User: How does this 87-residue minibinder sit on its target, a MYB DNA-binding domain-containing protein from Onygenales?

Target: MPDPAPRPRGPKLKFTPEEDSLLVELKENKNLTWKQIADFFPGRTSGTLQVRYCTKLKAKATVWTDEAVQRLRNAIQDYENDRWRVIATKVGSGFSPAACREKAAEL

Starting design: SSEDDEFRDLSREEAKRRLRRIVELLVRNMIPESKRLIRSKLESIFSGGVSKSAVETFLKDLYDAIYGPEYDEVFEAIEEFFRRALR

In silico complex, binder last:
Amino acid sequence: MPDPAPRPRGPKLKFTPEEDSLLVELKENKNLTWKQIADFFPGRTSGTLQVRYCTKLKAKATVWTDEAVQRLRNAIQDYENDRWRVIATKVGSGFSPAACREKAAEL
Amino acid sequence: SSEDDEFRDLSREEAKRRLRRIVELLVRNMIPESKRLIRSKLESIFSGGVSKSAVETFLKDLYDAIYGPEYDEVFEAIEEFFRRALR
Repeated sequence: MPDPAPRPRGPKLKFTPEEDSLLVELKENKNLTWKQIADFFPGRTSGTLQVRYCTKLKAKATVWTDEAVQRLRNAIQDYENDRWRVIATKVGSGFSPAACREKAAEL
Repeated sequence: SSEDDEFRDLSREEAKRRLRRIVELLVRNMIPESKRLIRSKLESIFSGGVSKSAVETFLKDLYDAIYGPEYDEVFEAIEEFFRRALR
């Protein structure tokens, strides 16, 4: 038997743009574990998927300046102040935000 | 060492040095969280005794995930490692 070849064996399958998009969605939007994500990529190991995400697809680190943190706090407060108005709009006319909040507490 | 048949032409310590270099080349432009993740995968292999099988799987995972001319140094280092240390 001749000595083994000095390079990795087997064909190298490039990631398609569709695979890259799916990988990002499953990790960032669905927050699945790497084992779960691998089920969507037959023929790819979870190790390969982790490295691919880290080298090519992970967004740059978030920079939380004091100003950005304050914008986040304000957005959270604005959402909480408006939460039940938005819910009431979705329920339909005749249902005030207060009525929706009260009924929701019974569910 | 008494485990010469695990890394054909490299000592265990030389294999570890080359693997560290491969990782540092790969992660140099990654964000800190990603650097830590990749580095920890390597350190896990070292803690497990630097088995030939674990190293082979790790290098294939790296090789399969990346491509393009910016990774030429990484590819060369991986291919040389296979040539010197793996079958």

Advisor: The binder's second and third helices lie against a target helix carrying Thr48, Val51, Arg52 and Cys54. Binder Asp61 hydrogen-bonds to target Thr45 and Thr48, and the loop after helix 3 reaches target Lys12 and Lys14. All structures and binding changes here are predictions rather than measurements. Each trial builds on the reference, meaning the best design so far.

User: What do p.Ile38Met and p.Leu62Ile do?

Advisor: Computed binding goes up, and this becomes the reference. Both positions, on helices 2 and 3, touch target Val51 before and after, while binder Leu37 loses target Cys54. The new shapes may fit the valine better, though neither mutation can be credited alone.

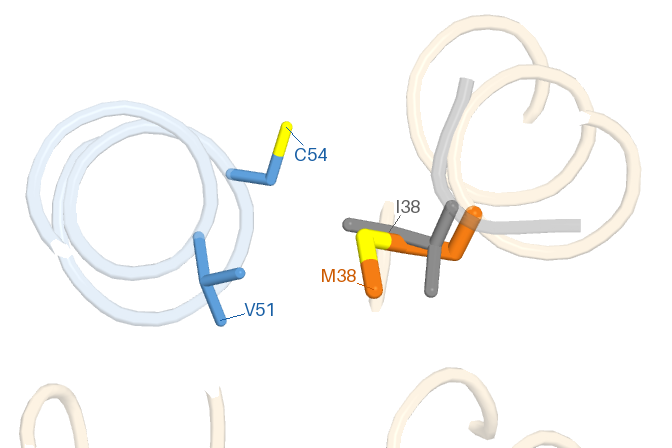
Binder p.Ile38Met near target Val51 and Cys54, with the old side chain gray, the new orange and target residues blue. Here and below, any dashes link polar atoms that lie close in one sampled model; only those that persist from model to model count as bonds in the text.

User: What about p.Glu56Arg with p.Glu76Arg?

Advisor: The pair is expected to help and is kept. Binder position 56, in helix 3, has no stable contact either way, and Arg76, in helix 4, comes near like-charged target Arg9, so local contacts don't explain the gain. Elsewhere, binder Ile31 gains target Lys58, and binder Leu37 and Met38 gain target Cys54.

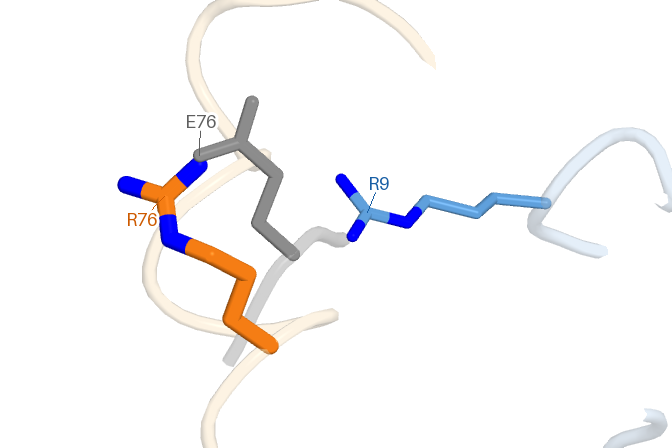
Binder p.Glu76Arg beside target Arg9.

User: And p.Lys41Met with p.Glu79Lys?

Advisor: Computed binding goes down sharply, so the reference stands. In helix 2, binder Met41 touches target Gln50 but lacks the lysine's hydrogen bond. In helix 4, reversing the charge at 79 removes a salt bridge to target Arg9. The binder shifts, and either polar loss could be responsible.

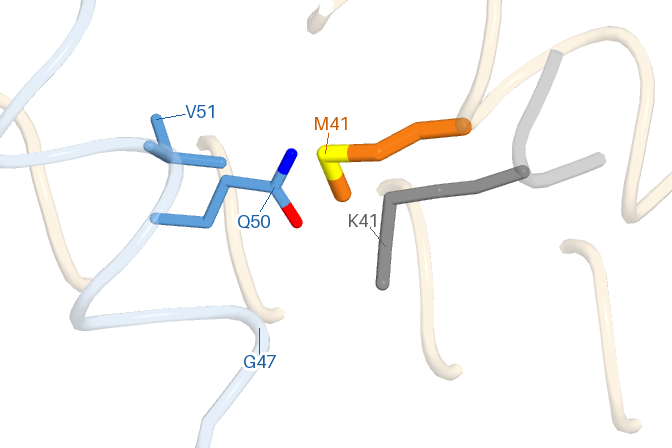
Binder p.Lys41Met with target Gly47, Gln50 and Val51.

User: How do p.Ile31Tyr and p.Tyr67Val fare?

Advisor: They give a poorer predicted binder and are dropped. Both sit in loops. Binder position 31 keeps target Leu57 but loses Lys58. Binder Val67 retains only target Lys14, giving up the tyrosine's hydrogen bonds to target Arg52 and the Phe15 backbone, which a nonpolar side chain cannot make.

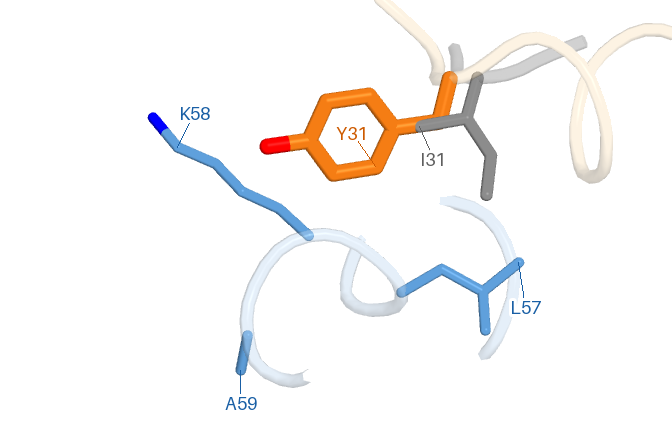
Binder p.Ile31Tyr with target Leu57, Lys58 and Ala59.

User: What happens with p.Asp61Glu and p.Ile66Ser?

Advisor: They are predicted to diminish binding greatly, and neither stays. Binder Glu61 loses the aspartate's hydrogen bonds to target Thr45 and Thr48, perhaps because it is too long. In the loop, binder Ser66 makes a backbone hydrogen bond to target Lys12, where isoleucine only grazed the target, and the binder shifts.

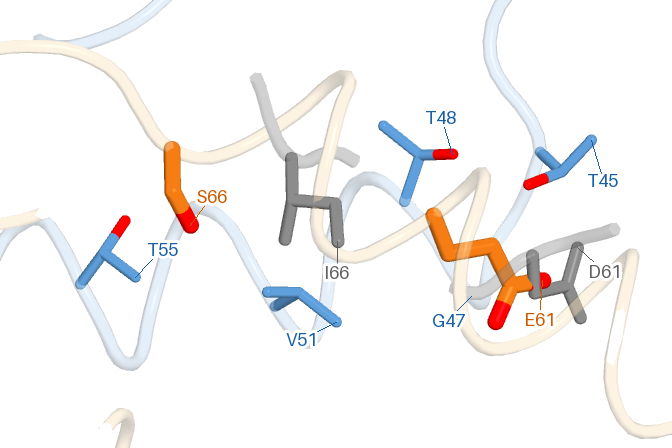
Binder p.Asp61Glu and p.Ile66Ser with target Thr45, Thr48 and Thr55.

User: What of p.Asp61Gln with p.Leu86Met?

Advisor: This is a far poorer predicted binder and is set aside. It cannot be placed reliably, so its contacts are unknown. Binder Leu86, in helix 4, has no lasting contact in the reference, making disruption of the Asp61 hydrogen bonds the likelier cause.

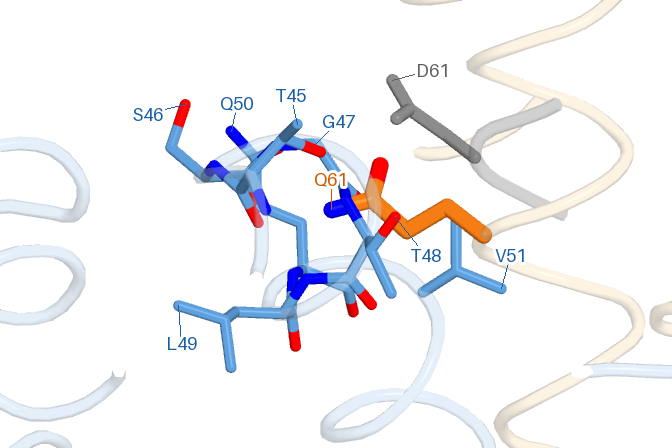
Binder p.Asp61Gln, overlaid on the reference pose, near target Thr45, Gly47 and Thr48.

User: How about p.Lys60Trp and p.Tyr67Asp?

Advisor: They are predicted to boost binding and join the reference. In helix 3, binder Trp60 rests against target Arg7, whereas lysine only brushed the target. Binder Asp67 trades the tyrosine's hydrogen bonds for a salt bridge with target Arg52, still touching Lys14. The binder shifts, and its Asp64 pairs with target Arg7. An aromatic face and an acid both plausibly suit these arginines, but their contributions aren't separated.

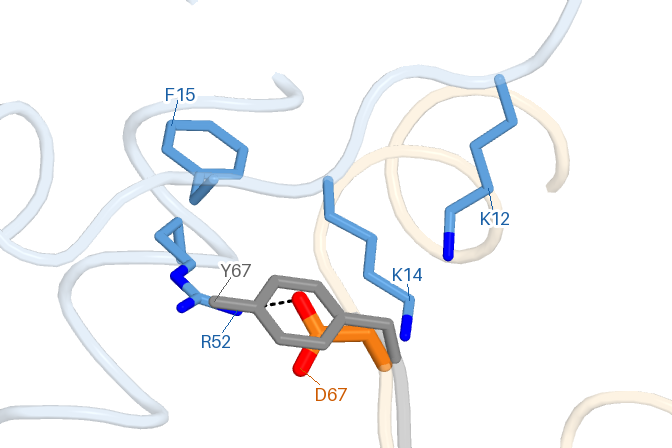
Binder p.Tyr67Asp, with the old binder overlaid on the new pose, near target Lys14, Phe15 and Arg52.

User: What comes of p.Met30Tyr with p.Trp60Asp?

Advisor: The pair is expected to hurt and isn't kept. Binder loop position 30 moves from target Cys54 to Thr55, and binder position 60 from target Arg7 to Pro8. Binder Asp61 also loses a backbone hydrogen bond to target Thr48. Removing the broad tryptophan ring may be part of the cost.

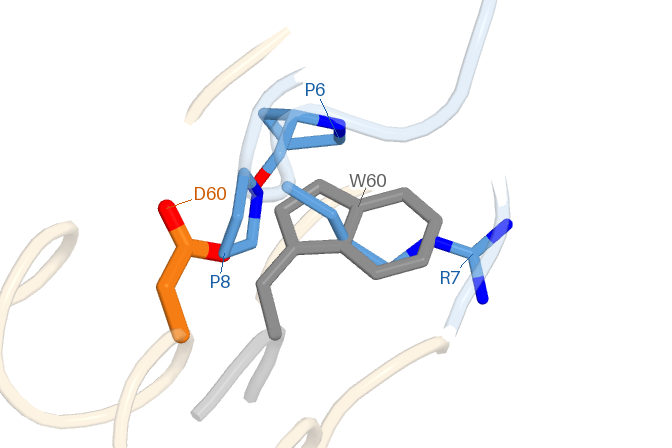
Binder p.Trp60Asp with target Pro6, Arg7 and Pro8.

User: And the trial with p.Ile31Asp and p.Asp67Tyr?

Advisor: Computed binding goes down steeply, leaving the reference unchanged. No dependable bound arrangement emerges. The mutations remove the acid paired with target Arg52 and put a charge where binder Ile31 meets target Leu57, Lys58 and Ala59. Earlier references accommodate binder Tyr67, so Asp31 is the stronger suspect.

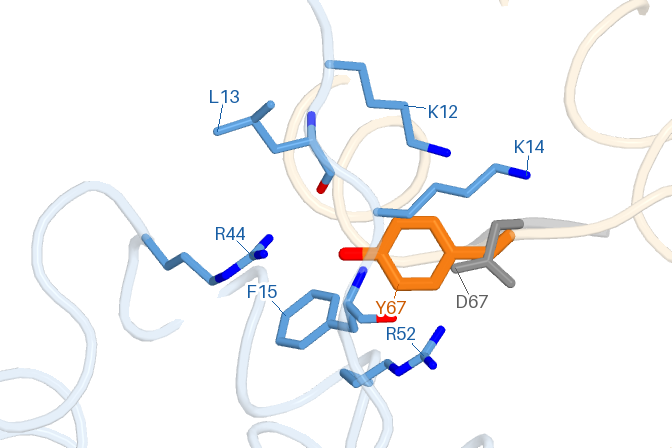
Binder p.Asp67Tyr, overlaid on the reference pose, near target Lys14, Phe15 and Arg52.

User: What do p.Ser34Asn and p.Trp60Glu do?

Advisor: They make a poorer predicted binder and are discarded. In helix 2, binder Asn34 adds a hydrogen bond to the target Cys54 backbone, while binder Glu60 leaves target Arg7 for Pro8 and a salt bridge with Arg9. Losses may outweigh these gains: binder Ile31 parts from target Leu57 and Lys58, and binder Asp67 from target Lys14.

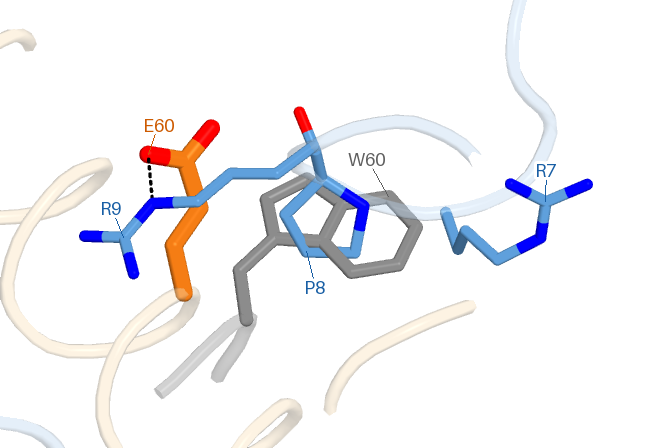
Binder p.Trp60Glu with target Arg7, Pro8 and Arg9.

User: How does p.Leu37Arg with p.Arg56His compare?

Advisor: Computed binding is about level, and the reference stays. In helix 2, binder Arg37 touches target Cys54 as leucine did, but lies near like-charged target Lys27. Binder His56 picks up target Pro8. These effects may be small or may cancel.

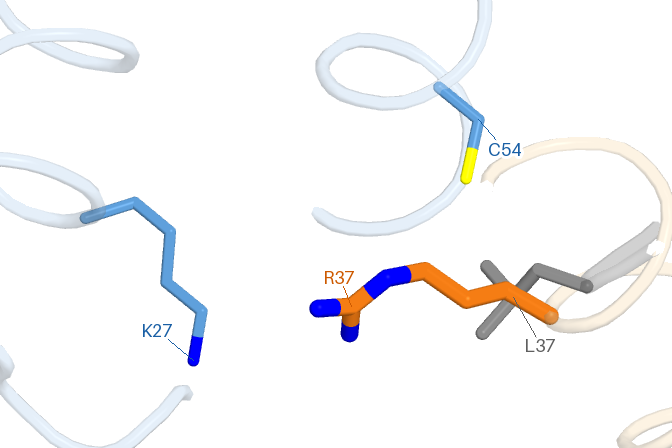
Binder p.Leu37Arg with target Lys27 and Cys54.

User: What about p.Ile62Leu and p.Ala65Leu?

Advisor: They are expected to hurt badly and are dropped. The variant has no trustworthy placement. In the reference, binder Ala65 in helix 3 nestles among target Thr48, Val51 and Arg52, where leucine probably lacks room. Binder Leu62 seems less suspect, since it sits against target Val51 in the starting design.

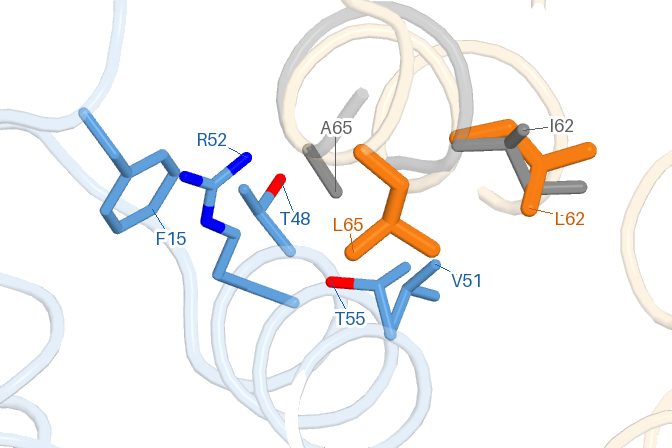
Binder p.Ala65Leu and p.Ile62Leu, overlaid on the reference pose, near target Thr48, Val51 and Arg52.

User: And p.Met38Trp with p.Asp61Arg?

Advisor: The result is a much poorer predicted binder, so neither is retained. Its position on the target is uncertain. Tryptophan could crowd target Val51, and a long, positive arginine is unlikely to reproduce the aspartate's bonds to target Thr45 and Thr48.

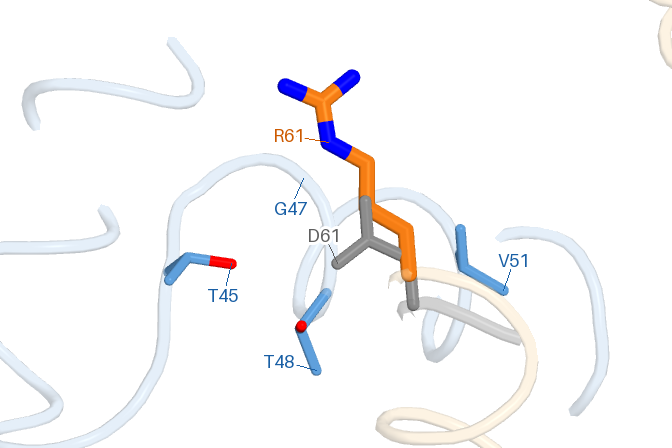
Binder p.Asp61Arg with target Thr45, Gly47, Thr48 and Val51.

User: What happens with p.Ala65Gln and p.Asp67Trp?

Advisor: They are predicted to diminish binding severely, and the reference holds. Without a reliable complex, the reasons are inferred: glutamine may overfill the alanine's space, and tryptophan cannot form the salt bridge to target Arg52.

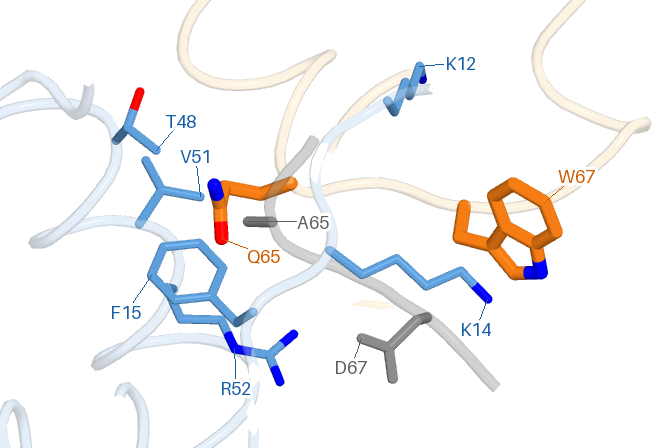
Binder p.Ala65Gln and p.Asp67Trp with target Lys14, Thr48, Val51 and Arg52.

User: How do p.Tyr63Phe and p.Phe75Met fare?

Advisor: Predicted binding is essentially unchanged, and they aren't adopted. In helix 3, binder Phe63 keeps the tyrosine's packing and backbone hydrogen bond with target Lys12, suggesting the hydroxyl is dispensable. Binder position 75, in helix 4, only skims that lysine with either side chain.

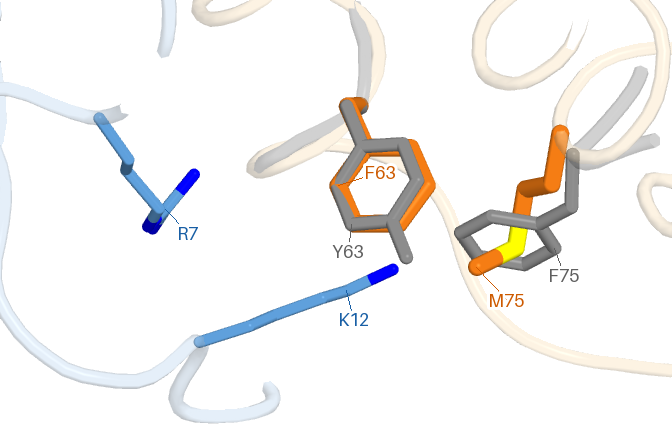
Binder p.Tyr63Phe and p.Phe75Met with target Arg7 and Lys12.

User: What of p.Asp61Asn with p.Ala65Ser?

Advisor: Computed binding goes down, so both are left out. Binder Ser65 keeps the alanine's contacts. Binder Asn61 still hydrogen-bonds to target Thr45 and Thr48, but loses the bonds with Thr48 that involve either backbone. Binder Tyr63 also loses its backbone bond to target Lys12. The aspartate's charge may matter, though a cost from serine cannot be excluded.

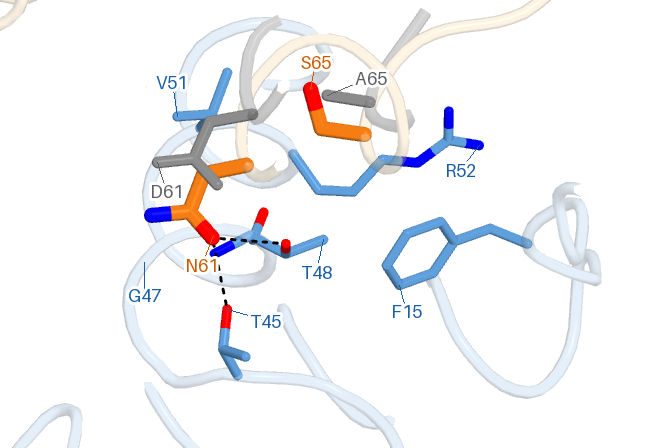
Binder p.Asp61Asn and p.Ala65Ser with target Thr45, Thr48, Val51 and Arg52.

User: Which design is best overall, and what does this target want?

Advisor: The best carries p.Ile38Met, p.Glu56Arg, p.Lys60Trp, p.Leu62Ile, p.Tyr67Asp and p.Glu76Arg. It is a far better predicted binder than the start, with a confidently modelled interface.

Its sequence: SSEDDEFRDLSREEAKRRLRRIVELLVRNMIPESKRLMRSKLESIFSGGVSKSAVRTFLWDIYDAIDGPEYDEVFRAIEEFFRRALR

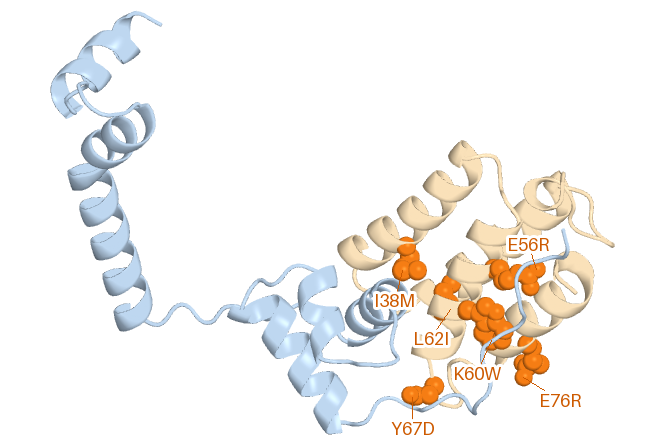
The whole complex, with the target pale blue, the binder pale orange and side chains that differ from the start as orange spheres.

The predictions favor a close fit against the target helix. That means a short acid at binder position 61 for target Thr45 and Thr48, a tiny side chain at binder 65, and medium-sized hydrophobic residues at binder 38 and 62 around target Val51.

Around that core, they favor binder Trp60 against target Arg7, binder Asp67 paired with target Arg52, and an aromatic ring at binder 63 beside target Lys12. An aliphatic residue at binder 31 appears to suit the target's Leu57 loop, as does a hydrogen-bond donor at binder 41 for target Gln50.

They argue against replacing binder Asp61, even conservatively, enlarging Ala65, or putting an acid at 31 or 60. Because the mutations come in pairs, each single-position preference remains an inference.